The starting design is a 124-residue nanobody that sits against its target, Gp90, using all three CDR loops. CDR1 lies by a helix near the start of the target chain, CDR1 and CDR2 meet at a glutamate, and CDR3 stretches across neighbouring loops and strands.

Target sequence: MRKIERQMNTAISNGVDFKSSNTEVISYTNSSDVFLHGNLIARIGETWIELFDGGWQTNTTKSRLNAILAEHGCGNECVFQKNFQWFVNINNGKNEMSTVPFFSGMRLN

Starting design: QVQLVETGGGLVQPGGSLRLSCTASGFNFSNYSMNWVRQAPGKGLEWLSLISGAEGDTSYADSVKGRFTISRDNAKNTLYLQMNSLQPDDTAVYFCARSSYKPVPGSVGILKHWGQGTQVTVSS

This is the structural model for those sequences.
């Protein structure tokens, strides 16, 4: 996990604002928004995570989303690419994984 | 940086009561569901109870329902377990653990953030 991604994840966990280089966390009462290059890539609440591609499906965006899922996700959840398309591995809460196509704005809950 | 510290364990006679505490730091406690889990000698992990962050909704395993009460004080970053009518079968190490965004009653394998546990021994 990159240093900036550890800092991002700490801000999400503590419910505080963070901004460094291309990455920003804006904290609200019950959620956090994460921006990469000023584009929304994630929202994290108590019982849900929303994923966005920020308009660009780049390796950096995927790296940020995977860092978020590694810390705040439900075990082994990730975004990956297969045949030039993004997919998400989702844990049903009982370590039973399923793979679905990624789409910007998708909610995990 | 997530830290969970359990206290309040000890030796108690059958039929007795204990109150466990779990002090949380390194995260915004009120935004997370919290769990109690125990491990009896030579046995696997047993989920006991869950409480949601903001709304305080609770759930219990059948083995402890009616005897144990989970609660939290978000102002003190503290989780509690009130244990009544204790029996020798309740002898275990008791852990608190933080849920992910997907709090699932009865599930322990998804929990990633744990305290080190506190020993409860119920013996005549």
């Amino acid at each position: 996990m990159r240093k900036i991604e550890r800092q991002m994840n700490t801000a999400i966990s503590n419910g505080v604002d963070f901004k460094s280089s291309n990455t920003e966390v804006i904290s609200y009462t019950n959620s956090s928004d994460v921006f990469l290059h000023g584009n929304l890539i994630a929202r994290i609440g108590e019982t849900w995570i929303e994923l966005f591609d920020g308009g660009w499906q780049t390796n950096t965006t995927k790296s940020r989303l995977n860092a978020i899922l590694a810390e705040h996700g439900c075990g082994n959840e990730c975004v990956f690419q297969k045949n030039f398309q993004w997919f998400v591995n989702i844990n049903n809460g009982k370590n039973e994984m399923s793979t679905v196509p990624f789409f910007s704005g998708m909610r995990l809950n | 940086q997530v830290q969970l510290v359990e206290t309040g364990g000890g030796l108690v006679q059958p039929g007795g009561s204990l109150r466990l505490s779990c002090t949380a730091s390194g995260f915004n406690f009120s935004n997370y569901s919290m769990n109690w889990v125990r491990q009896a000698p030579g046995k696997g992990l047993e989920w006991l109870s869950l409480i949601s962050g903001a709304e305080g909704d609770t759930s219990y395993a059948d083995s402890v329902k009616g005897r144990f009460t989970i609660s939290r004080d978000n102002a003190k970053n503290t989780l509690y377990l009130q244990m009544n009518s204790l029996q020798p079968d309740d002898t275990a190490v008791y852990f608190c653990a933080r849920s992910s965004y997907k709090p699932v009653p009865g599930s322990v394998g998804i929990l990633k953030h744990w305290g080190q546990g506190t020993q409860v021994t119920v013996s005549s």

All structures and binding effects here are computed rather than measured. Residues are numbered sequentially along each chain, without an antibody scheme. Each step makes its swaps in the current lead, the best binder so far.

Step 1. Binder S100 rests against target C74. Binder K102 touches target C74, N92, G93 and N109 and hydrogen-bonds to the backbones of N91 and N109. Does S100→V/K102→Q in CDR3 weaken binding?

Result: Yes, predicted binding is far weaker, and no reliable pose emerges. Glutamine lacks lysine's reach and charge, and valine may crowd the serine's place, but the two effects cannot be separated.

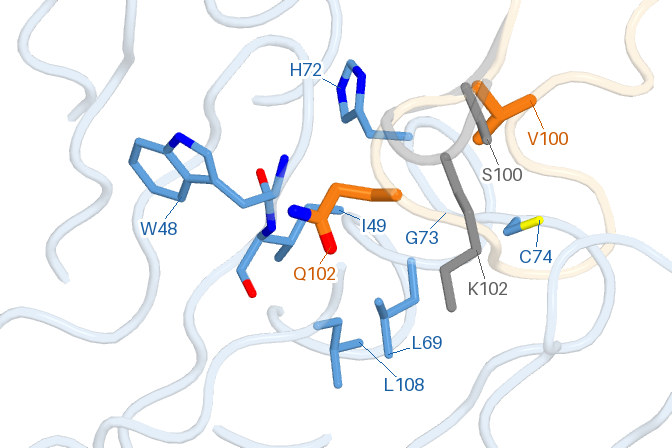
K102→Q/S100→V is laid onto the earlier pose, with old side chains gray, new ones orange, and target residues including H72, G73 and C74 blue. The close-ups each come from a single predicted structure, whose polar contacts are dashed; the discussion ignores those that don't recur across predictions.

Step 2. In CDR1, F27 leans on target S13 and bonds through its backbone to N14, while binder N28 pairs backbones with S13. In CDR2, the G53 backbone hydrogen-bonds to target E46. Is binding gained or reduced with F27→N/N28→L/G53→R?

Result: Greatly reduced in the prediction, with the binder's placement uncertain. Backbone bonds depend on loop shape, which losing an aromatic ring or a flexible glycine could disturb.

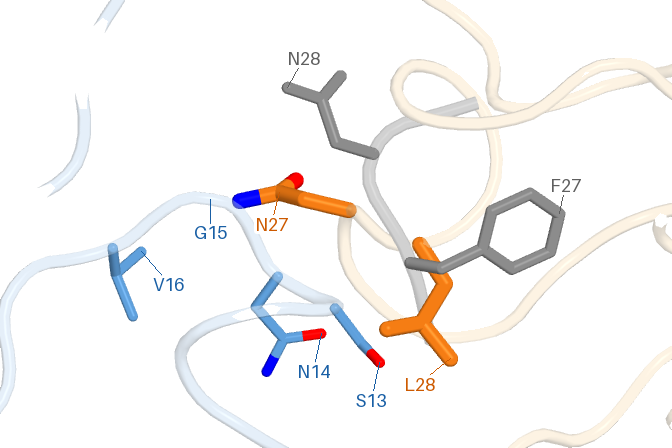
N28→L/F27→N is shown beside target S13, N14, G15 and V16.

Step 3. Binder G53 bonds to target E46, while binder S100 and V104 lie against target C74 and G93, respectively. How does G53→K/S100→W/V104→T change affinity?

Result: It probably lowers it sharply, and the model finds no dependable pose. Two very small interface residues become large ones, so crowding is a plausible cause.

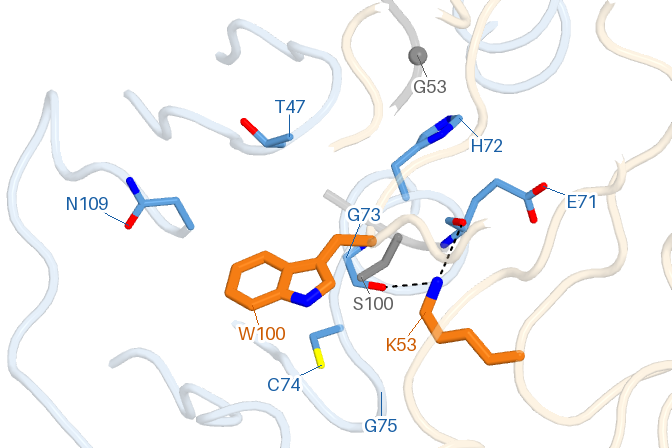
S100→W/G53→K appears with target T47, H72, G73 and C74.

Step 4. In CDR3, Y101 nestles among target T47, W48, I49, G73, C74, E77, L108 and N109, hydrogen-bonding to E77. Binder I110 touches target C74 and G93. Will Y101→F/I110→T let the binder engage more strongly?

Result: No, it is predicted to engage far less strongly, without a settled pose. Phenylalanine keeps the ring but lacks the hydroxyl that can bond to E77. That may matter, although the second swap prevents a clean reading.

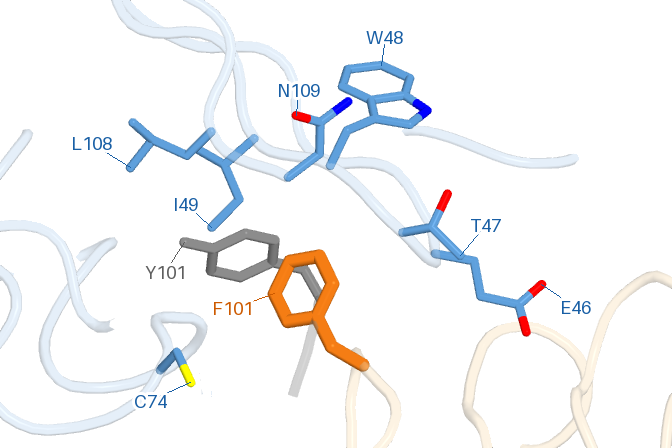
Y101→F is overlaid on the earlier pose among target T47, W48, I49 and L108.

Step 5. In CDR1, Y32 only grazes target I12, S13, E46 and H72. Binder Y101 occupies its pocket by target E77, and binder V104 touches target G93. Does Y32→K/Y101→R/V104→G weaken binding?

Result: Yes, severely, according to the model, and no contacts can be read with confidence. Trading two rings for flexible, charged chains may cost packing, while glycine may loosen CDR3.

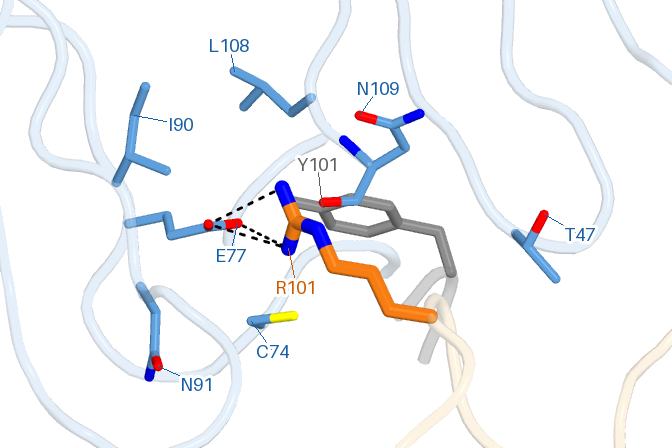
Y101→R is drawn with target T47, C74, E77 and N109.

Step 6. In CDR2, S52 brushes target E46. In CDR3, the G109 backbone hydrogen-bonds to target N95. Is binding gained or reduced with S52→T/G109→Q?

Result: Gained, by prediction, and this variant replaces the start as the current lead. T52 still only brushes E46, and Q109 skims target K94 and N95. Elsewhere, binder S33 adds a backbone bond to E46 and binder P103 settles against target T47, so the benefit may come indirectly from how the loops sit.

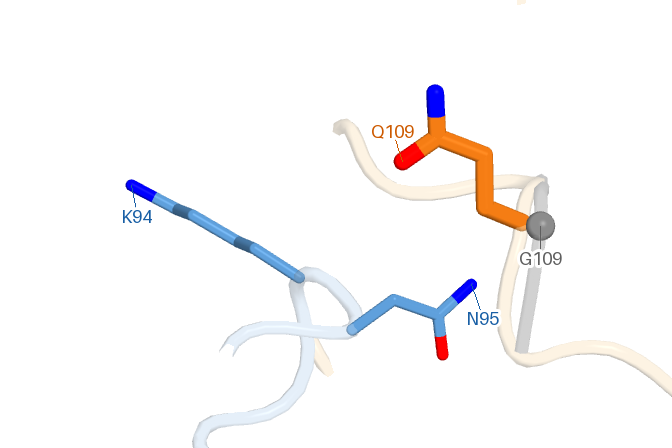
G109→Q is shown next to target K94 and N95.

Step 7. Binder K102 now touches target C74 and N109 and bonds to the N91 and N109 backbones. Binder I110 rests on target C74 and G93. How does K102→H/I110→N change affinity?

Result: Predicted affinity falls steeply. H102 touches target C74, N92, G93 and N109, but trades lysine's bonds for one to the N92 backbone. N110 bonds to the G93 backbone and leaves C74. Histidine is probably too short to reach lysine's partners, and the lost packing at 110 may add to the cost.

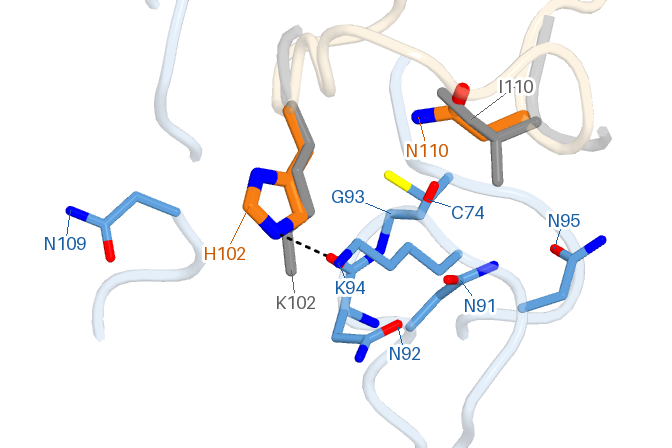
K102→H/I110→N appears with target C74, N91, N92, G93 and N109.

Step 8. Binder S33 hydrogen-bonds to target E46 through both backbone and side chain. Binder I110 touches target C74 and G93, and H113 in CDR3 hardly reaches target E71. Will S33→T/I110→T/H113→W let the binder engage more strongly?

Result: Yes, more strongly in the model, and all three swaps carry forward. T33 keeps the E46 bonds. T110 keeps its packing and bonds to the G93 backbone, while binder S107 loses its own bond there. W113 lies against E71, suggesting that the larger ring spans a gap to that helix, though no swap can take sole credit.

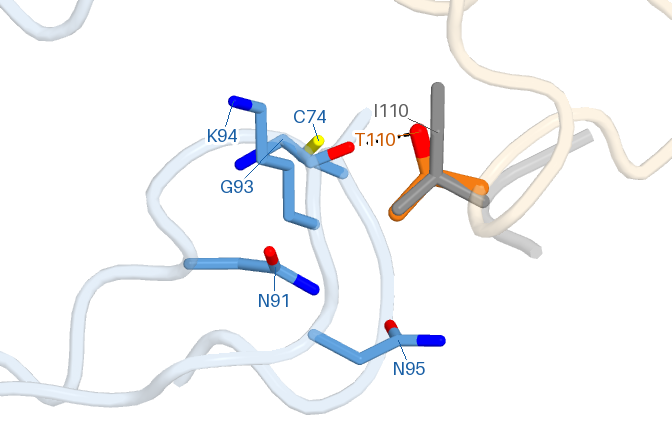
I110→T is drawn near target C74, N91 and G93.

Step 9. Binder P103 touches target T47. In the current lead, Q109 leans on target K94 and bonds through its backbone to N95. Does P103→I/Q109→G weaken binding?

Result: No, it strengthens predicted binding, and the variant becomes the current lead. I103 still touches T47, and the restored glycine keeps the N95 bond. The bond to target G93 passes from binder T110 back to S107. Isoleucine may fit T47 better, or the loop may relax, but the contacts do little to explain the gain.

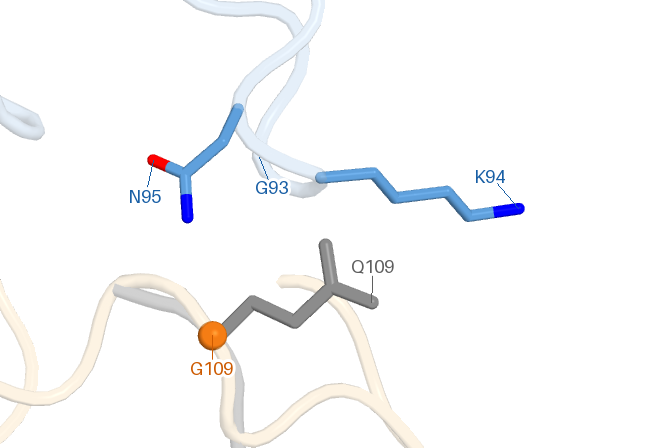
Q109→G is shown beside target G93, K94 and N95.

Step 10. In CDR1, G26 is in faint contact with target N14. Binder Y101 fills its pocket and bonds to target E77. Is binding gained or reduced with G26→N/Y101→R?

Result: Reduced, the model predicts. N26 stays marginal. R101 lies among target I44, G45, E46, I49 and H72, bonding to the backbones of I12, G45, W48 and H72. Binder K102 gains a salt bridge to E77 but loses its contact with target N92 and its bond to N109. The new polar contacts apparently do not repay the loss of tyrosine's fit.

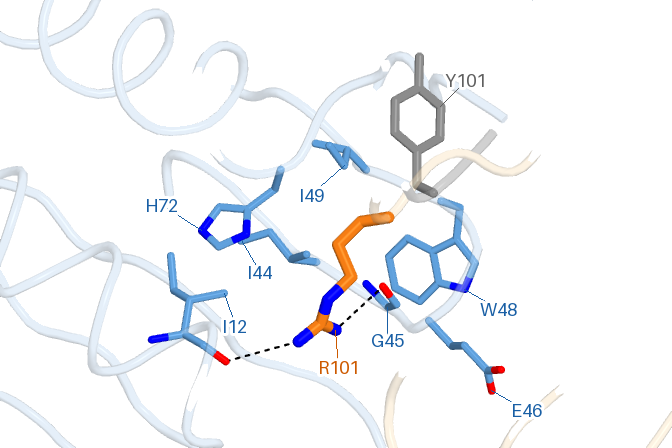
Y101→R appears among target I12, I44, G45, W48 and H72.

Step 11. Binder Y101 spans the pocket between target W48, C74 and L108, and the binder's G109 backbone bonds to target N95. How does Y101→N/G109→H change affinity?

Result: It is expected to lower it. N101 touches target I44, I49 and H72 and bonds to G45, W48 and H72, while H109 lies on target K94 and N95. Binder K102 again shifts to target E77, and binder W113 leaves target E71. Asparagine seems too small to stand in for the ring.

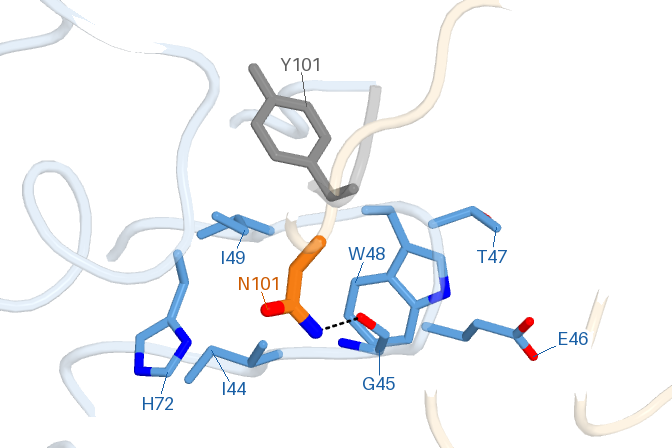
Y101→N is drawn with target I44, G45, W48, I49 and H72.

Step 12. Binder S107 hydrogen-bonds to the backbone of target G93, and binder G109 bonds to target N95. Will S107→D/G109→R let the binder engage more strongly?

Result: No, about as strongly by prediction, so the current lead stands. Both bonds disappear, D107 merely skims target G93 and K94, and R109 rests against K94. Either these bonds contribute little or the new packing offsets their loss.

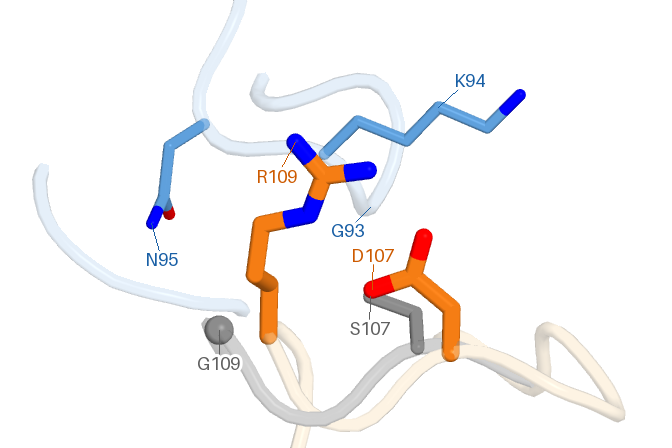
G109→R/S107→D is shown alongside target G93, K94 and N95.

Step 13. Binder Y32 lightly touches target I12, S13, E46 and H72, while binder Y101 sits in its pocket, bonded to target E77. Does Y32→K/Y101→R weaken binding?

Result: Yes, modelled binding is far weaker. R101 stays in the pocket this time and forms a salt bridge with E77, while K32 grazes S13 and E46. Binder A54, K102 and S107 lose their bonds to target E46, N91 and G93, respectively. The drop exceeds that in step 10, hinting that Y32 supports the loops or that lysine is unwelcome there.

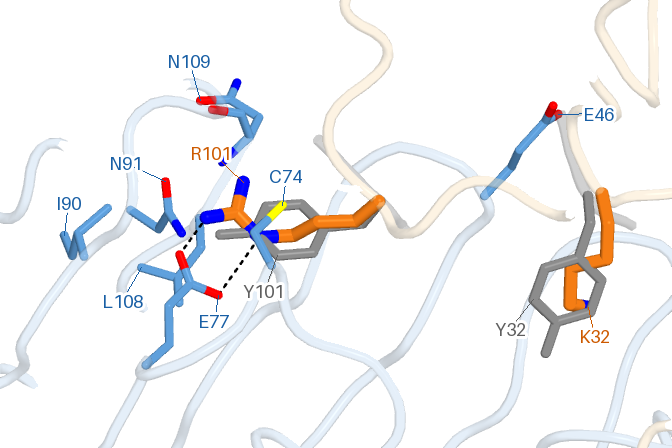
Y101→R/Y32→K appears with target E46, C74, E77 and N109.

Step 14. Binder F27 touches target S13 and bonds to N14. Binder Y101 holds its pocket by target E77, and binder T110 meets target C74 and G93. Is binding gained or reduced with F27→M/Y101→F/T110→L?

Result: Heavily reduced in the prediction, with no trustworthy pose. Both variants carrying F101 fare badly, which points toward the tyrosine hydroxyl, although each also changes position 110.

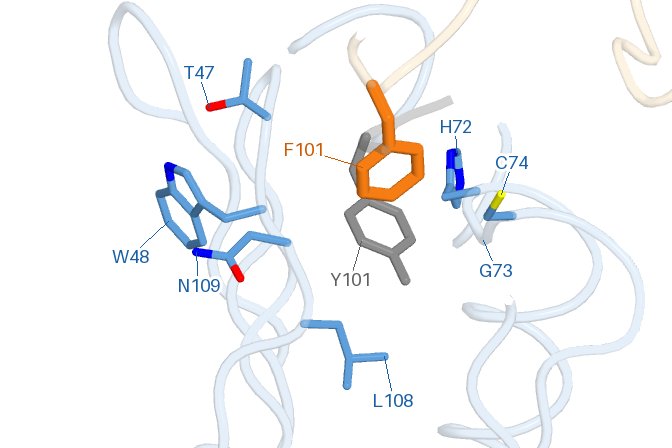
Y101→F is superimposed on the earlier pose near target T47, W48, C74 and L108.

Step 15. In CDR2, the A54 backbone hydrogen-bonds to target E46. Binder Y101 packs from target T47 across to N109. How does A54→Y/Y101→R change affinity?

Result: Computed affinity goes down. Y54 keeps the E46 bond and adds contact with target N30, but binder F27 loses its packing on target S13. R101 turns toward target I44 and G45, and binder K102 shifts as in step 10. The same rearrangement with a different companion swap makes arginine the likely cause.

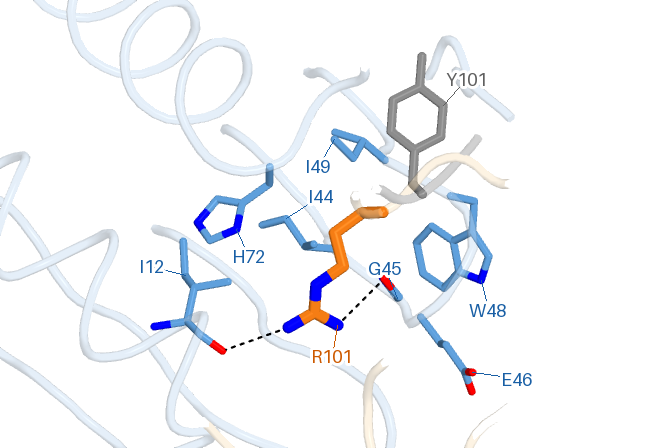
Y101→R is shown among target I12, I44, G45, E46 and H72.

Step 16. Binder I103 rests on target T47, and binder T110 on target C74 and G93. Will I103→L/T110→I let the binder engage more strongly?

Result: No, predicted strength is about the same, and the current lead is kept. Both new side chains preserve those contacts, and binder K102 adds packing on target N91. These positions seem to tolerate similarly sized residues, which casts further suspicion on F101 in step 4.

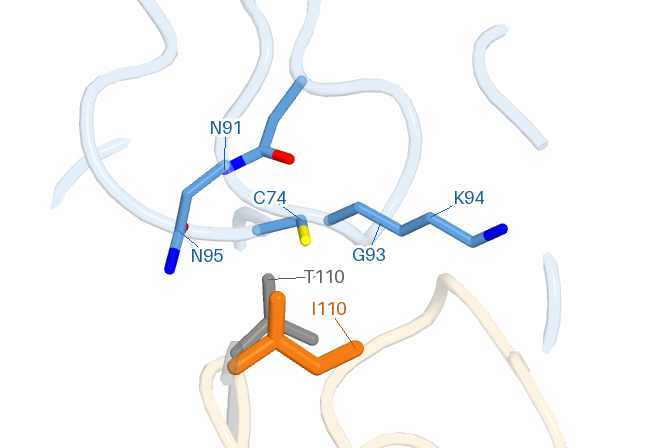
T110→I is drawn beside target C74, N91 and G93.

Step 17. Binder Y101 bonds to target E77 from its pocket. In CDR3, K112 hydrogen-bonds to the backbones of target A70 and G73. Does Y101→Q/K112→W weaken binding?

Result: Yes, the predicted loss is large, and the pose is unresolved. Glutamine gives up the aromatic surface, and tryptophan lacks the amino group that suits carbonyls at a helix end. Either could be responsible.

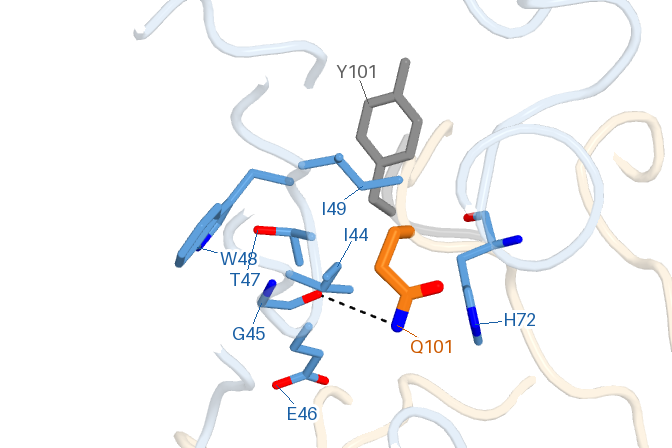
Y101→Q appears with target I44, G45, W48, I49 and H72.

Step 18. In CDR1, F29 has no lasting contact with the target. Binder S100 and K102 both touch target C74, and the lysine also meets N92 and bonds to N91 and N109. Is binding gained or reduced with F29→I/S100→F/K102→I?

Result: Sharply reduced in the model, which cannot place the binder reliably. Isoleucine cannot make lysine's side-chain bonds, phenylalanine may be too bulky at 100, and losing F29 could unsettle CDR1 from within.

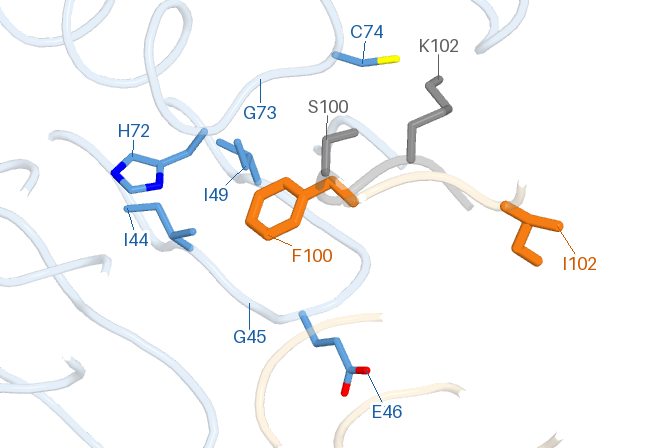
K102→I/S100→F is laid onto the earlier pose beside target I49, H72, G73 and C74.

Step 19. Binder Y32 brushes target I12, S13, E46 and H72, and binder Y101 fills the pocket next to target E77. How does Y32→F/Y101→L change affinity?

Result: It is predicted to lower it greatly, leaving no convincing pose. Leucine offers neither a flat ring nor a hydroxyl, so hydrophobicity alone seems insufficient at 101, though the swap at 32 may contribute.

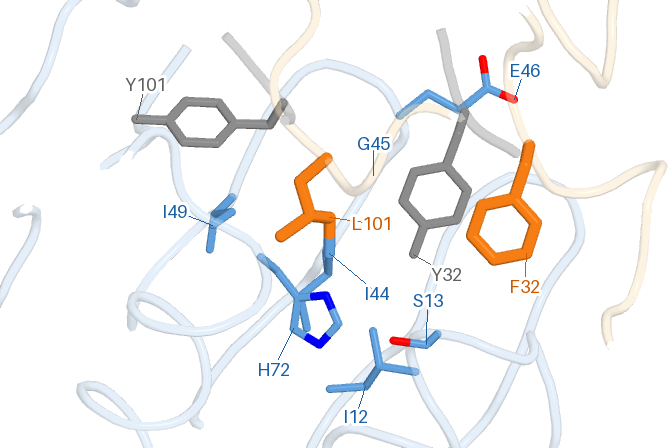
Y101→L/Y32→F is shown with target I12, S13, E46, I49 and H72.

The best design in the series is the lead from step 9, predicted to bind far better than the start and with a confidently modelled interface. It carries S33→T/S52→T/P103→I/I110→T/H113→W, with glycine back at position 109.

Final design: QVQLVETGGGLVQPGGSLRLSCTASGFNFSNYTMNWVRQAPGKGLEWLSLITGAEGDTSYADSVKGRFTISRDNAKNTLYLQMNSLQPDDTAVYFCARSSYKIVPGSVGTLKWWGQGTQVTVSS

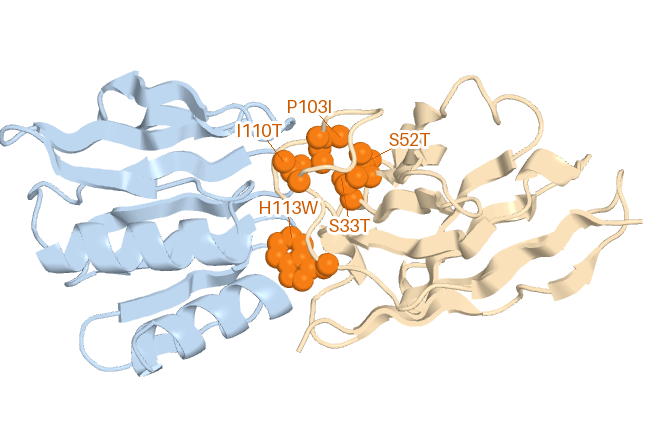
The whole final complex shows the target in pale blue and the binder in pale orange, with side chains that differ from the start as orange spheres.

Against Gp90, the predictions favor a CDR3 built around Y101 and K102. Tyrosine supplies a ring for the pocket lined by target T47, W48, I49, C74 and L108, plus a hydroxyl for E77. Lysine supplies a long, charged arm that reaches the target backbone at N91 and N109. Every variant that replaces either ranks lower, although neither is ever changed alone.

Around this core, the favored binder keeps S100 and G53 small and offers target E46 a hydroxyl from position 33 and backbone bonds from 33, 53 and 54. It retains F27 and N28 by target S13 and N14, Y32 nearby, and K112 by the target's A70 and G73. It has isoleucine or leucine at 103, threonine or isoleucine at 110, and tryptophan at 113 against target E71, all preferences drawn from grouped swaps. Binder positions 107 and 109 appear more forgiving.

The predictions argue against bulk at binder positions 53 and 100, shorter side chains at 102, and giving up the tyrosine at 101, even when its replacement brings extra hydrogen bonds or a salt bridge.